Student: The target is a CENP-V/GFA domain-containing protein from Sphingomonadaceae.

Target sequence: MAHWEGSCHCGSVTMRYDSDLPLTLRACQCSFCRKHGSTNASDPDGQLAIRSDLTLLRYRFGLGITDFLICPNCGVYVAAVMEGEKGLIGTANMNCFDVGSVEVSPIDYAGENAGDRTSRREDHWTPTTLVEA

Starting nanobody: QVQLVESGGGLVQAGGSLRLSCAASGFTISTYFMWWYRQAPGKEREWVAAITSSGSSTWYADSVKGRFTISRDNAKNTVYLQMNSLKPEDTAVYYCNVLIILKKYKATDYWGQGTQVTVSA

In silico complex, binder last:
Amino acid sequence: MAHWEGSCHCGSVTMRYDSDLPLTLRACQCSFCRKHGSTNASDPDGQLAIRSDLTLLRYRFGLGITDFLICPNCGVYVAAVMEGEKGLIGTANMNCFDVGSVEVSPIDYAGENAGDRTSRREDHWTPTTLVEA
Amino acid sequence: QVQLVESGGGLVQAGGSLRLSCAASGFTISTYFMWWYRQAPGKEREWVAAITSSGSSTWYADSVKGRFTISRDNAKNTVYLQMNSLKPEDTAVYYCNVLIILKKYKATDYWGQGTQVTVSA
Repeated sequence: MAHWEGSCHCGSVTMRYDSDLPLTLRACQCSFCRKHGSTNASDPDGQLAIRSDLTLLRYRFGLGITDFLICPNCGVYVAAVMEGEKGLIGTANMNCFDVGSVEVSPIDYAGENAGDRTSRREDHWTPTTLVEA
Repeated sequence: QVQLVESGGGLVQAGGSLRLSCAASGFTISTYFMWWYRQAPGKEREWVAAITSSGSSTWYADSVKGRFTISRDNAKNTVYLQMNSLKPEDTAVYYCNVLIILKKYKATDYWGQGTQVTVSA
């Protein structure tokens, strides 16, 4: 299984992403993601570990079902997480990772209701562990 | 079985130097972030330094920046903390740490037993 390491700018938040899928990035076009310039990868058969030495800032908007995790020290948006059926699921901001040149696809989920969004994420987002101080 | 064993602690006068070592066994550190933490008597454990798997990036708590250097030797499965210009406030038990993913939805921190550093005025 391939692995990638990521972090916020100050190092207080670190991440490990394990996946056998080819790395492809999505750039969500909602206003939050556009303001961050973020890109995301996920694998429902992979693993994502997020570790923070600080209590993370958790931002919610729109449907209110997603925690957008932000380092409280340096302000970097590191990952989005929500509760799935079997546990926490998430998608990392791959700008926090050294991934080289990878194809990025713009994606727009505008108009999606909470049920459809949850179902899509269950199918696509990554089994996640969050270890927070 | 994952094990971290710290060594190199001791008594030193203010302004002195020590080098701590953390020998890992039961896993290969080459693909993992590694950390140093410390805990002074009566205080909570606090983060000191972190290093990427390759050593390409390092981070430090503000209280130790410019004085402490984390490094690694992946061939020896060992992480180091070089501590210079030591102050009495650096007196603590120092711990090496790693976060290992055991399976989907489960990751666990592993800690060493610690090594005592005492800095006299």

Tutor: Every structure and binding outcome we discuss is computed, not measured.

Student: Numbering each chain sequentially, what does F33M+Y105W do to the nanobody?

Tutor: Predicted affinity increases, and this candidate becomes the current lead. In CDR1, Met33 lies against the target's Glu5 and Thr14, as phenylalanine does. In CDR3, Trp105 keeps tyrosine's packing against target Lys86, Gly87, Leu88 and Pro127, but trades a backbone hydrogen bond to Thr129 for a bond to the backbone of Leu88. Nearby, the binder's Lys104 and Lys106 lose backbone hydrogen bonds. Tryptophan's broad ring and NH donor may suit this site, though either edit could explain the gain.

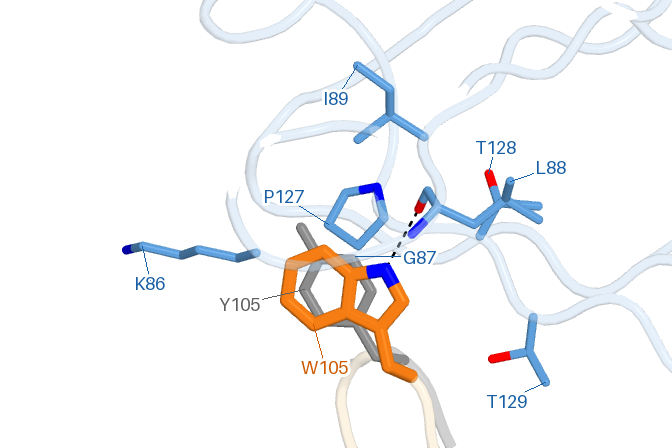
Y105W near target Lys86, Gly87, Leu88 and Pro127, with the old side chain gray, the new one orange and target residues blue. Dashes in these pictures mark polar contacts in a single prediction; the text counts only contacts that most of the models share.

Student: What about L99R, in CDR3?

Tutor: Predicted binding is much weaker. The binder's Leu99 rests against target Arg51 and Val131, while the arginine variant has no reliable docked structure. A long, positive side chain beside Arg51 probably brings both crowding and repulsion.

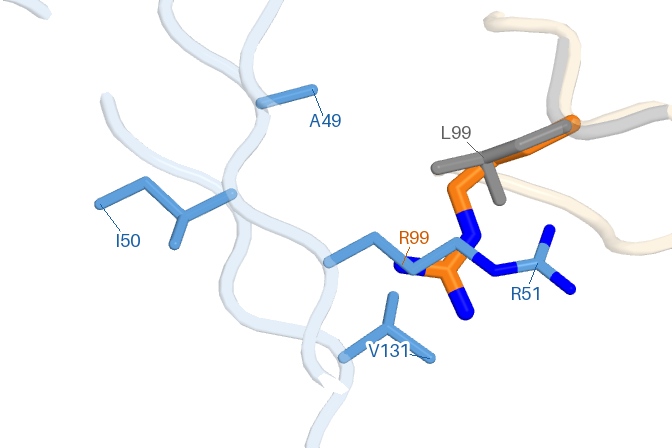
L99R laid onto the earlier pose, near target Ala49, Arg51 and Val131.

Student: And Y32S+L99E?

Tutor: That ranks far lower, with no convincing placement on the target. In the current lead, CDR1's Tyr32 only grazes target Glu5 and Arg16. Glutamate at 99 could in principle pair with Arg51, but it gives up leucine's nonpolar contact with Val131. That may be the cost, although losing the ring at 32 could also matter.

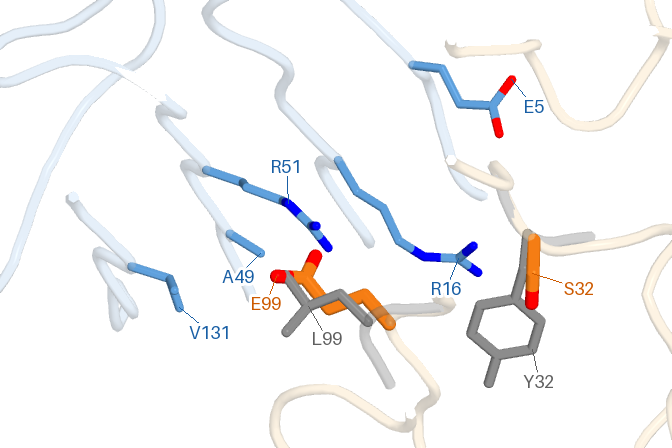
Y32S+L99E laid onto the earlier pose, near target Glu5, Arg16, Arg51 and Val131.

Student: How does M33R+W35D fare, in CDR1?

Tutor: The pair is predicted to be very harmful. The binder's Met33 sits against target Glu5 and Thr14, and its Trp35 against Arg51. The new charges look complementary to Glu5 and Arg51, yet no trustworthy complex emerges. Perhaps they cannot repay the lost packing and the cost of shedding water.

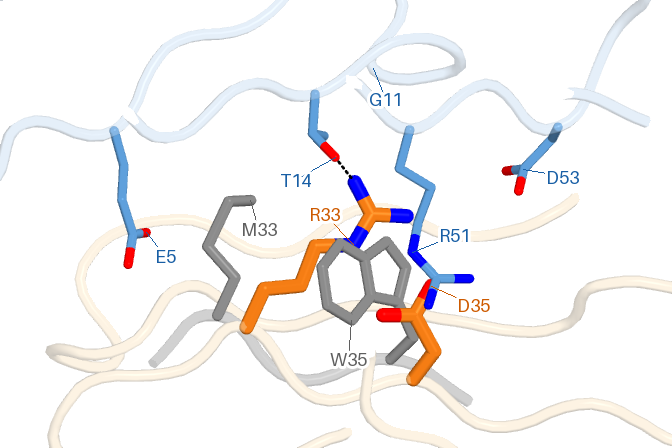
M33R+W35D with target Glu5, Thr14, Arg51 and Asp53.

Student: What happens with T31I+I101L?

Tutor: Predicted binding is stronger, so both edits join the current lead. In CDR1, Ile31 keeps threonine's packing on target His3 and its backbone hydrogen bond to Arg16. In CDR3, Leu101 touches target Gln47 and Ala49, as isoleucine does, and also reaches Arg16. Branching farther from the backbone may give leucine a better fit, but the two contributions cannot be separated.

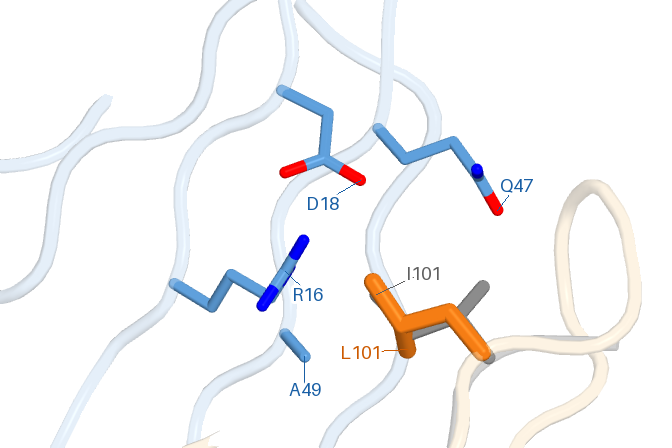
I101L with target Arg16, Gln47 and Ala49.

Student: What does S53P do in CDR2?

Tutor: Predicted affinity decreases sharply, and the binding position becomes uncertain. The binder's Ser53 hydrogen-bonds to target Glu5 through both its backbone and its side chain. Proline has neither a backbone NH nor a hydroxyl, so it probably forfeits that anchor, and it may also distort the loop.

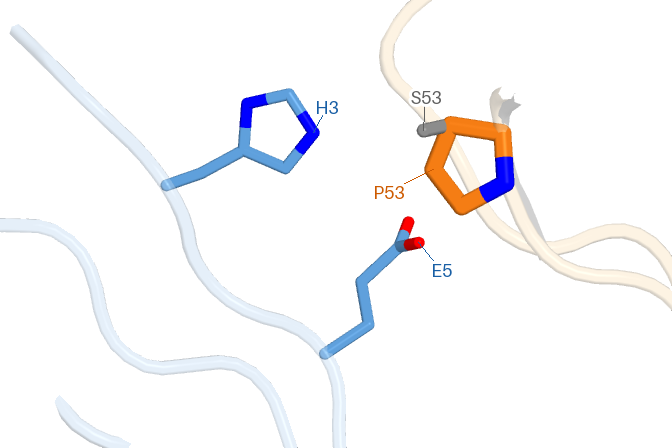
S53P laid onto the earlier pose, near target His3 and Glu5.

Student: How about Y32L+W35M?

Tutor: This candidate ranks far lower and has no dependable pose. The binder's Tyr32 makes only glancing contact, whereas Trp35 lies against target Arg51. Methionine is nonpolar but lacks the flat aromatic face that suits arginine. That is a plausible cause, though Y32L may share the blame.

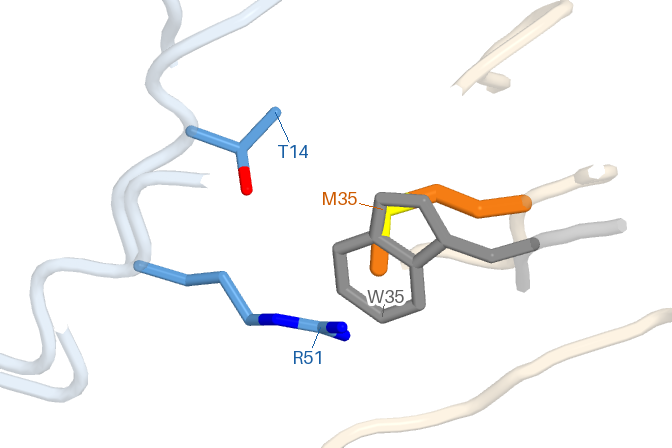
W35M with target Thr14 and Arg51.

Student: And W35P+L101Q?

Tutor: Predicted binding is far weaker, again without a credible complex. Proline removes the ring next to target Arg51 and may disturb the binder's strand. Glutamine puts a polar amide where Leu101 meets target Arg16, Gln47 and Ala49. Either change could be responsible.

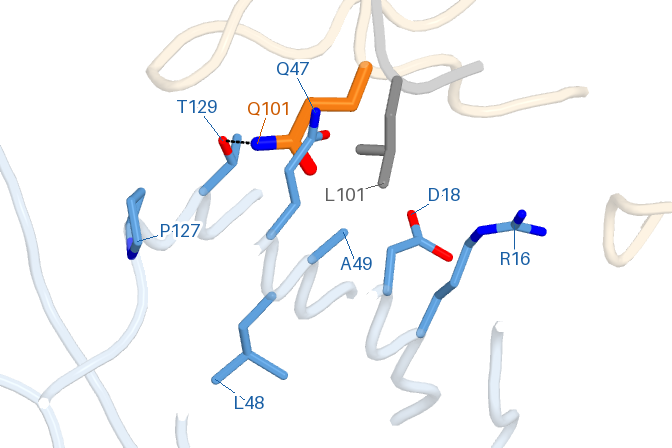
L101Q with target Arg16, Gln47 and Ala49.

Student: What comes of K103L, in CDR3?

Tutor: It ranks lower, so lysine stays. Both side chains merely brush target Gln47, and the contacts do not explain the drop.

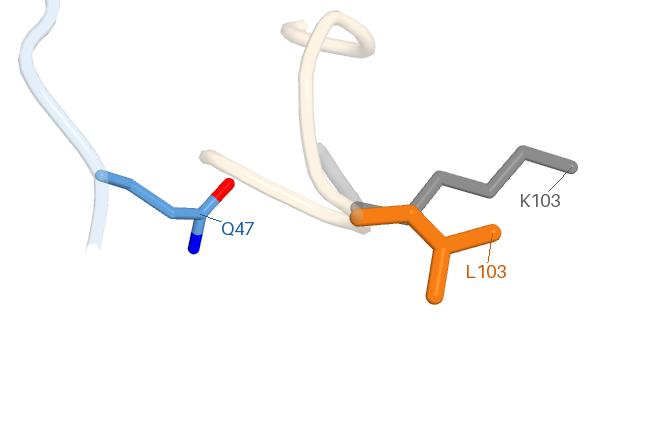
K103L beside target Gln47.

Student: What about D109I, toward the end of that loop?

Tutor: Predicted affinity increases greatly, making this the current lead. The binder's Asp109 forms a salt bridge with target Arg51; isoleucine instead packs against Arg51, Val131 and Ala133. The binder's Trp35 also gains contact with Thr14, and its framework Tyr37 shifts its packing from Arg51 to Ala133. Covering this nonpolar patch appears to be worth more than the salt bridge, whose attraction may be largely offset by the cost of displacing water.

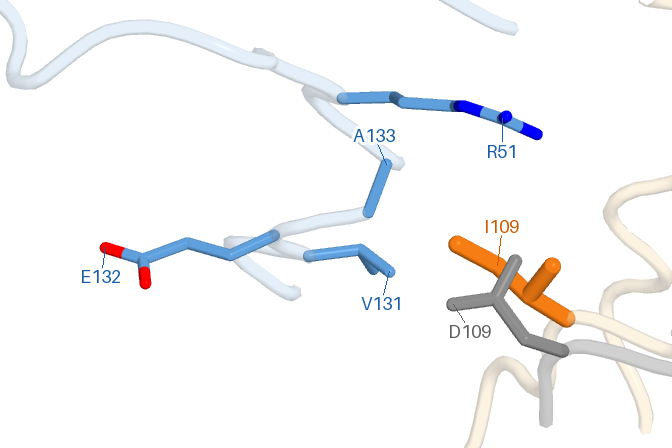
D109I with target Arg51, Val131 and Ala133.

Student: How does S53D+L99I compare?

Tutor: It ranks far lower, and its docking is unreliable. Aspartate replaces the binder's hydrogen-bonding Ser53 with a negative charge beside the target's negative Glu5. Isoleucine reshapes the side chain that meets target Arg51 and Val131. Repulsion and poor fit are both possible, and this pair cannot distinguish them.

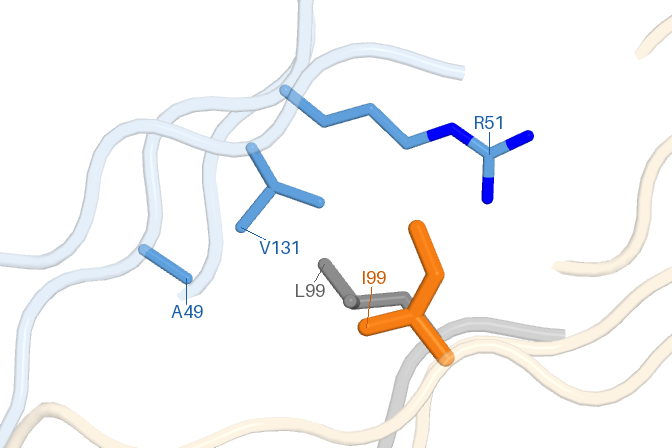
L99I laid onto the earlier pose, near target Ala49, Arg51 and Val131.

Student: And S53K?

Tutor: Predicted binding is much weaker, with no well-defined pose. Lysine offers the opposite charge to target Glu5, but is much longer than serine. Taken with proline and aspartate, this suggests that the site needs serine's small size and hydrogen-bond geometry more than any charge.

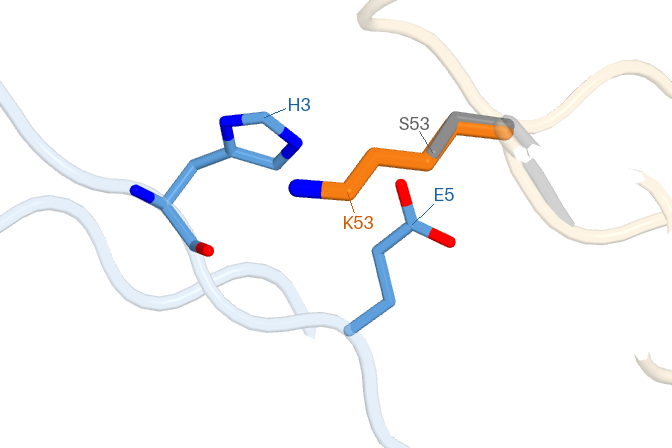
S53K laid onto the earlier pose, near target His3 and Glu5.

Student: What is the effect of L101A?

Tutor: Predicted affinity decreases. The binder's Leu101 spans target Arg16, Gln47 and Ala49, while alanine scarcely reaches Gln47. A methyl group seems too small to fill the space.

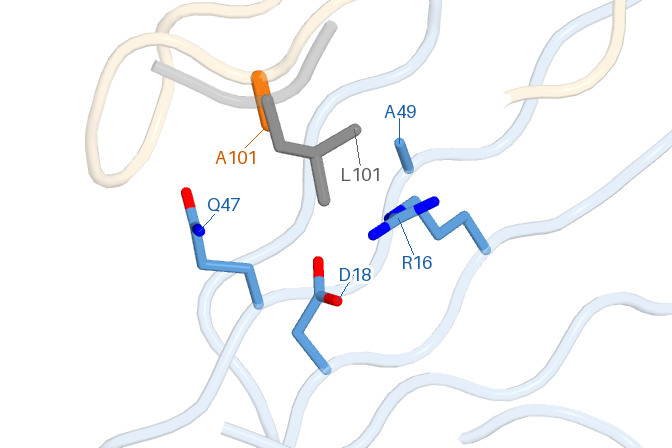
L101A with target Arg16, Gln47 and Ala49.

Student: What about N97Y+W105F, both in CDR3?

Tutor: Together they are predicted to be very harmful, leaving no reliable complex. The binder's Asn97 hydrogen-bonds to target Arg51, where tyrosine may be too bulky. Phenylalanine at 105 stays aromatic but lacks the NH with which tryptophan can bond to the backbone of target Leu88. The loss cannot be assigned to one edit.

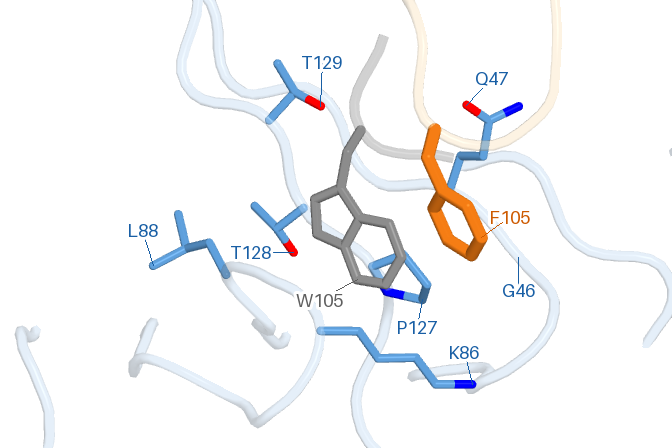
W105F laid onto the earlier pose, near target Lys86, Leu88, Pro127 and Thr129.

Student: What does L99I do alone?

Tutor: It ranks far lower. Isoleucine keeps contact with target Val131 but loses Arg51. Other binder residues lose packing too: Tyr37 with Ala133, Leu101 with Arg16, and Ile109 with Arg51. Since leucine and isoleucine are isomers, shape seems decisive here. This edit could therefore account for the S53D+L99I result without any effect from aspartate.

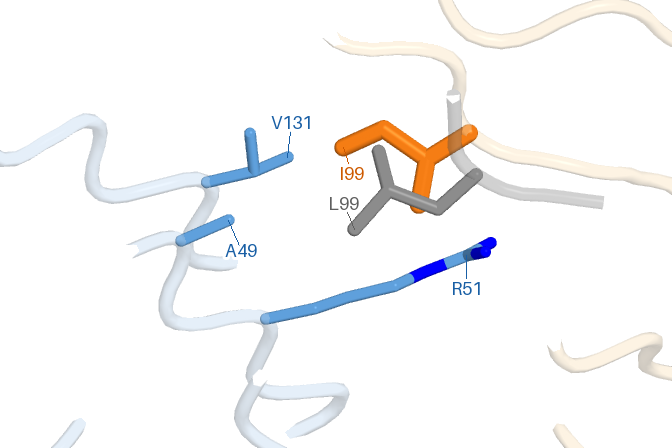
L99I with target Ala49, Arg51 and Val131.

Student: And W105L?

Tutor: Predicted affinity decreases steeply, and no convincing pose remains. The binder's Trp105 covers target Lys86, Gly87 and Pro127 and bonds to the Leu88 backbone. Leucine has neither the broad ring nor a side-chain donor, so nonpolar character alone is apparently insufficient.

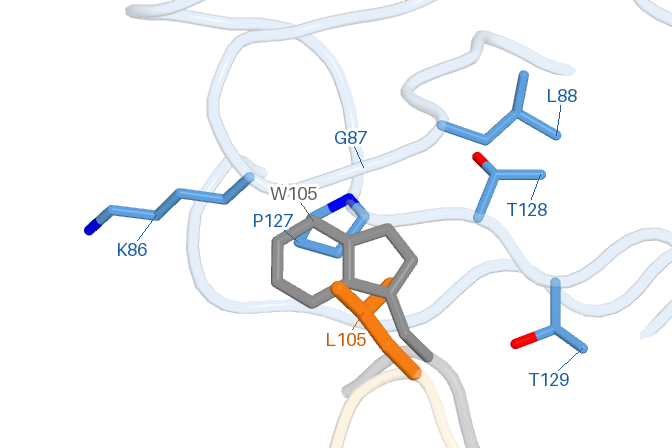
W105L with target Lys86, Gly87, Leu88 and Pro127.

Student: How does I31E+T52Y turn out?

Tutor: Predicted binding is about the same, and the current lead stays. The binder's Glu31 keeps the backbone hydrogen bond to target Arg16 but loses the packing on His3. In CDR2, Thr52 hardly touches target Glu5, whereas tyrosine packs against Glu5 and Gly6 and hydrogen-bonds to the backbone of Glu5 and Ser7. A gain may offset a loss, or both edits may matter little.

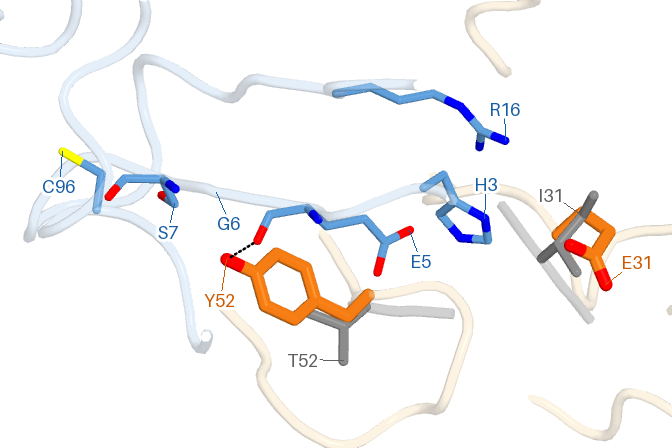
I31E+T52Y with target His3, Glu5, Gly6, Ser7 and Arg16.

Student: Which design is best overall?

Tutor: The one carrying T31I+F33M+I101L+Y105W+D109I. It ranks far higher than the starting nanobody, and its interface is predicted with confidence.

Final sequence: QVQLVESGGGLVQAGGSLRLSCAASGFTISIYMMWWYRQAPGKEREWVAAITSSGSSTWYADSVKGRFTISRDNAKNTVYLQMNSLKPEDTAVYYCNVLILLKKWKATIYWGQGTQVTVSA

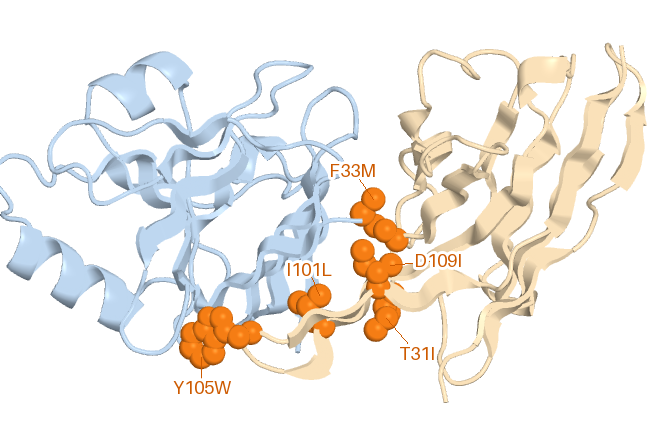
The whole final complex, with the target pale blue, the binder pale orange and side chains that differ from the start as orange spheres.

Student: So what does this target want from a binder?

Tutor: The predictions favor closely fitted nonpolar packing around target Arg51, Val131 and Ala133. That means leucine specifically at binder position 99, and isoleucine over aspartate at 109. The binder's Trp35, Tyr37 and Asn97 complete the surroundings of Arg51, although none is edited alone.

Elsewhere, they favor the binder's small, hydrogen-bonding Ser53 against target Glu5, and a leucine-sized side chain at 101 across Arg16, Gln47 and Ala49. Position 105 appears to need a large aromatic, with tryptophan covering target Lys86, Gly87 and Pro127 and bonding to the Leu88 backbone. The binder's Trp59, against Ser7, Cys10 and Gly11, and Lys104, salt-bridged to Asp45, also form part of the modelled interface but are untested. Positions 31 and 52 seem more tolerant.

The predictions argue against proline or lysine at binder position 53, arginine or isoleucine at 99, alanine at 101, and leucine at 103 or 105. They also discourage adding a charge just because an opposite one is nearby: on this surface, shape appears to matter more.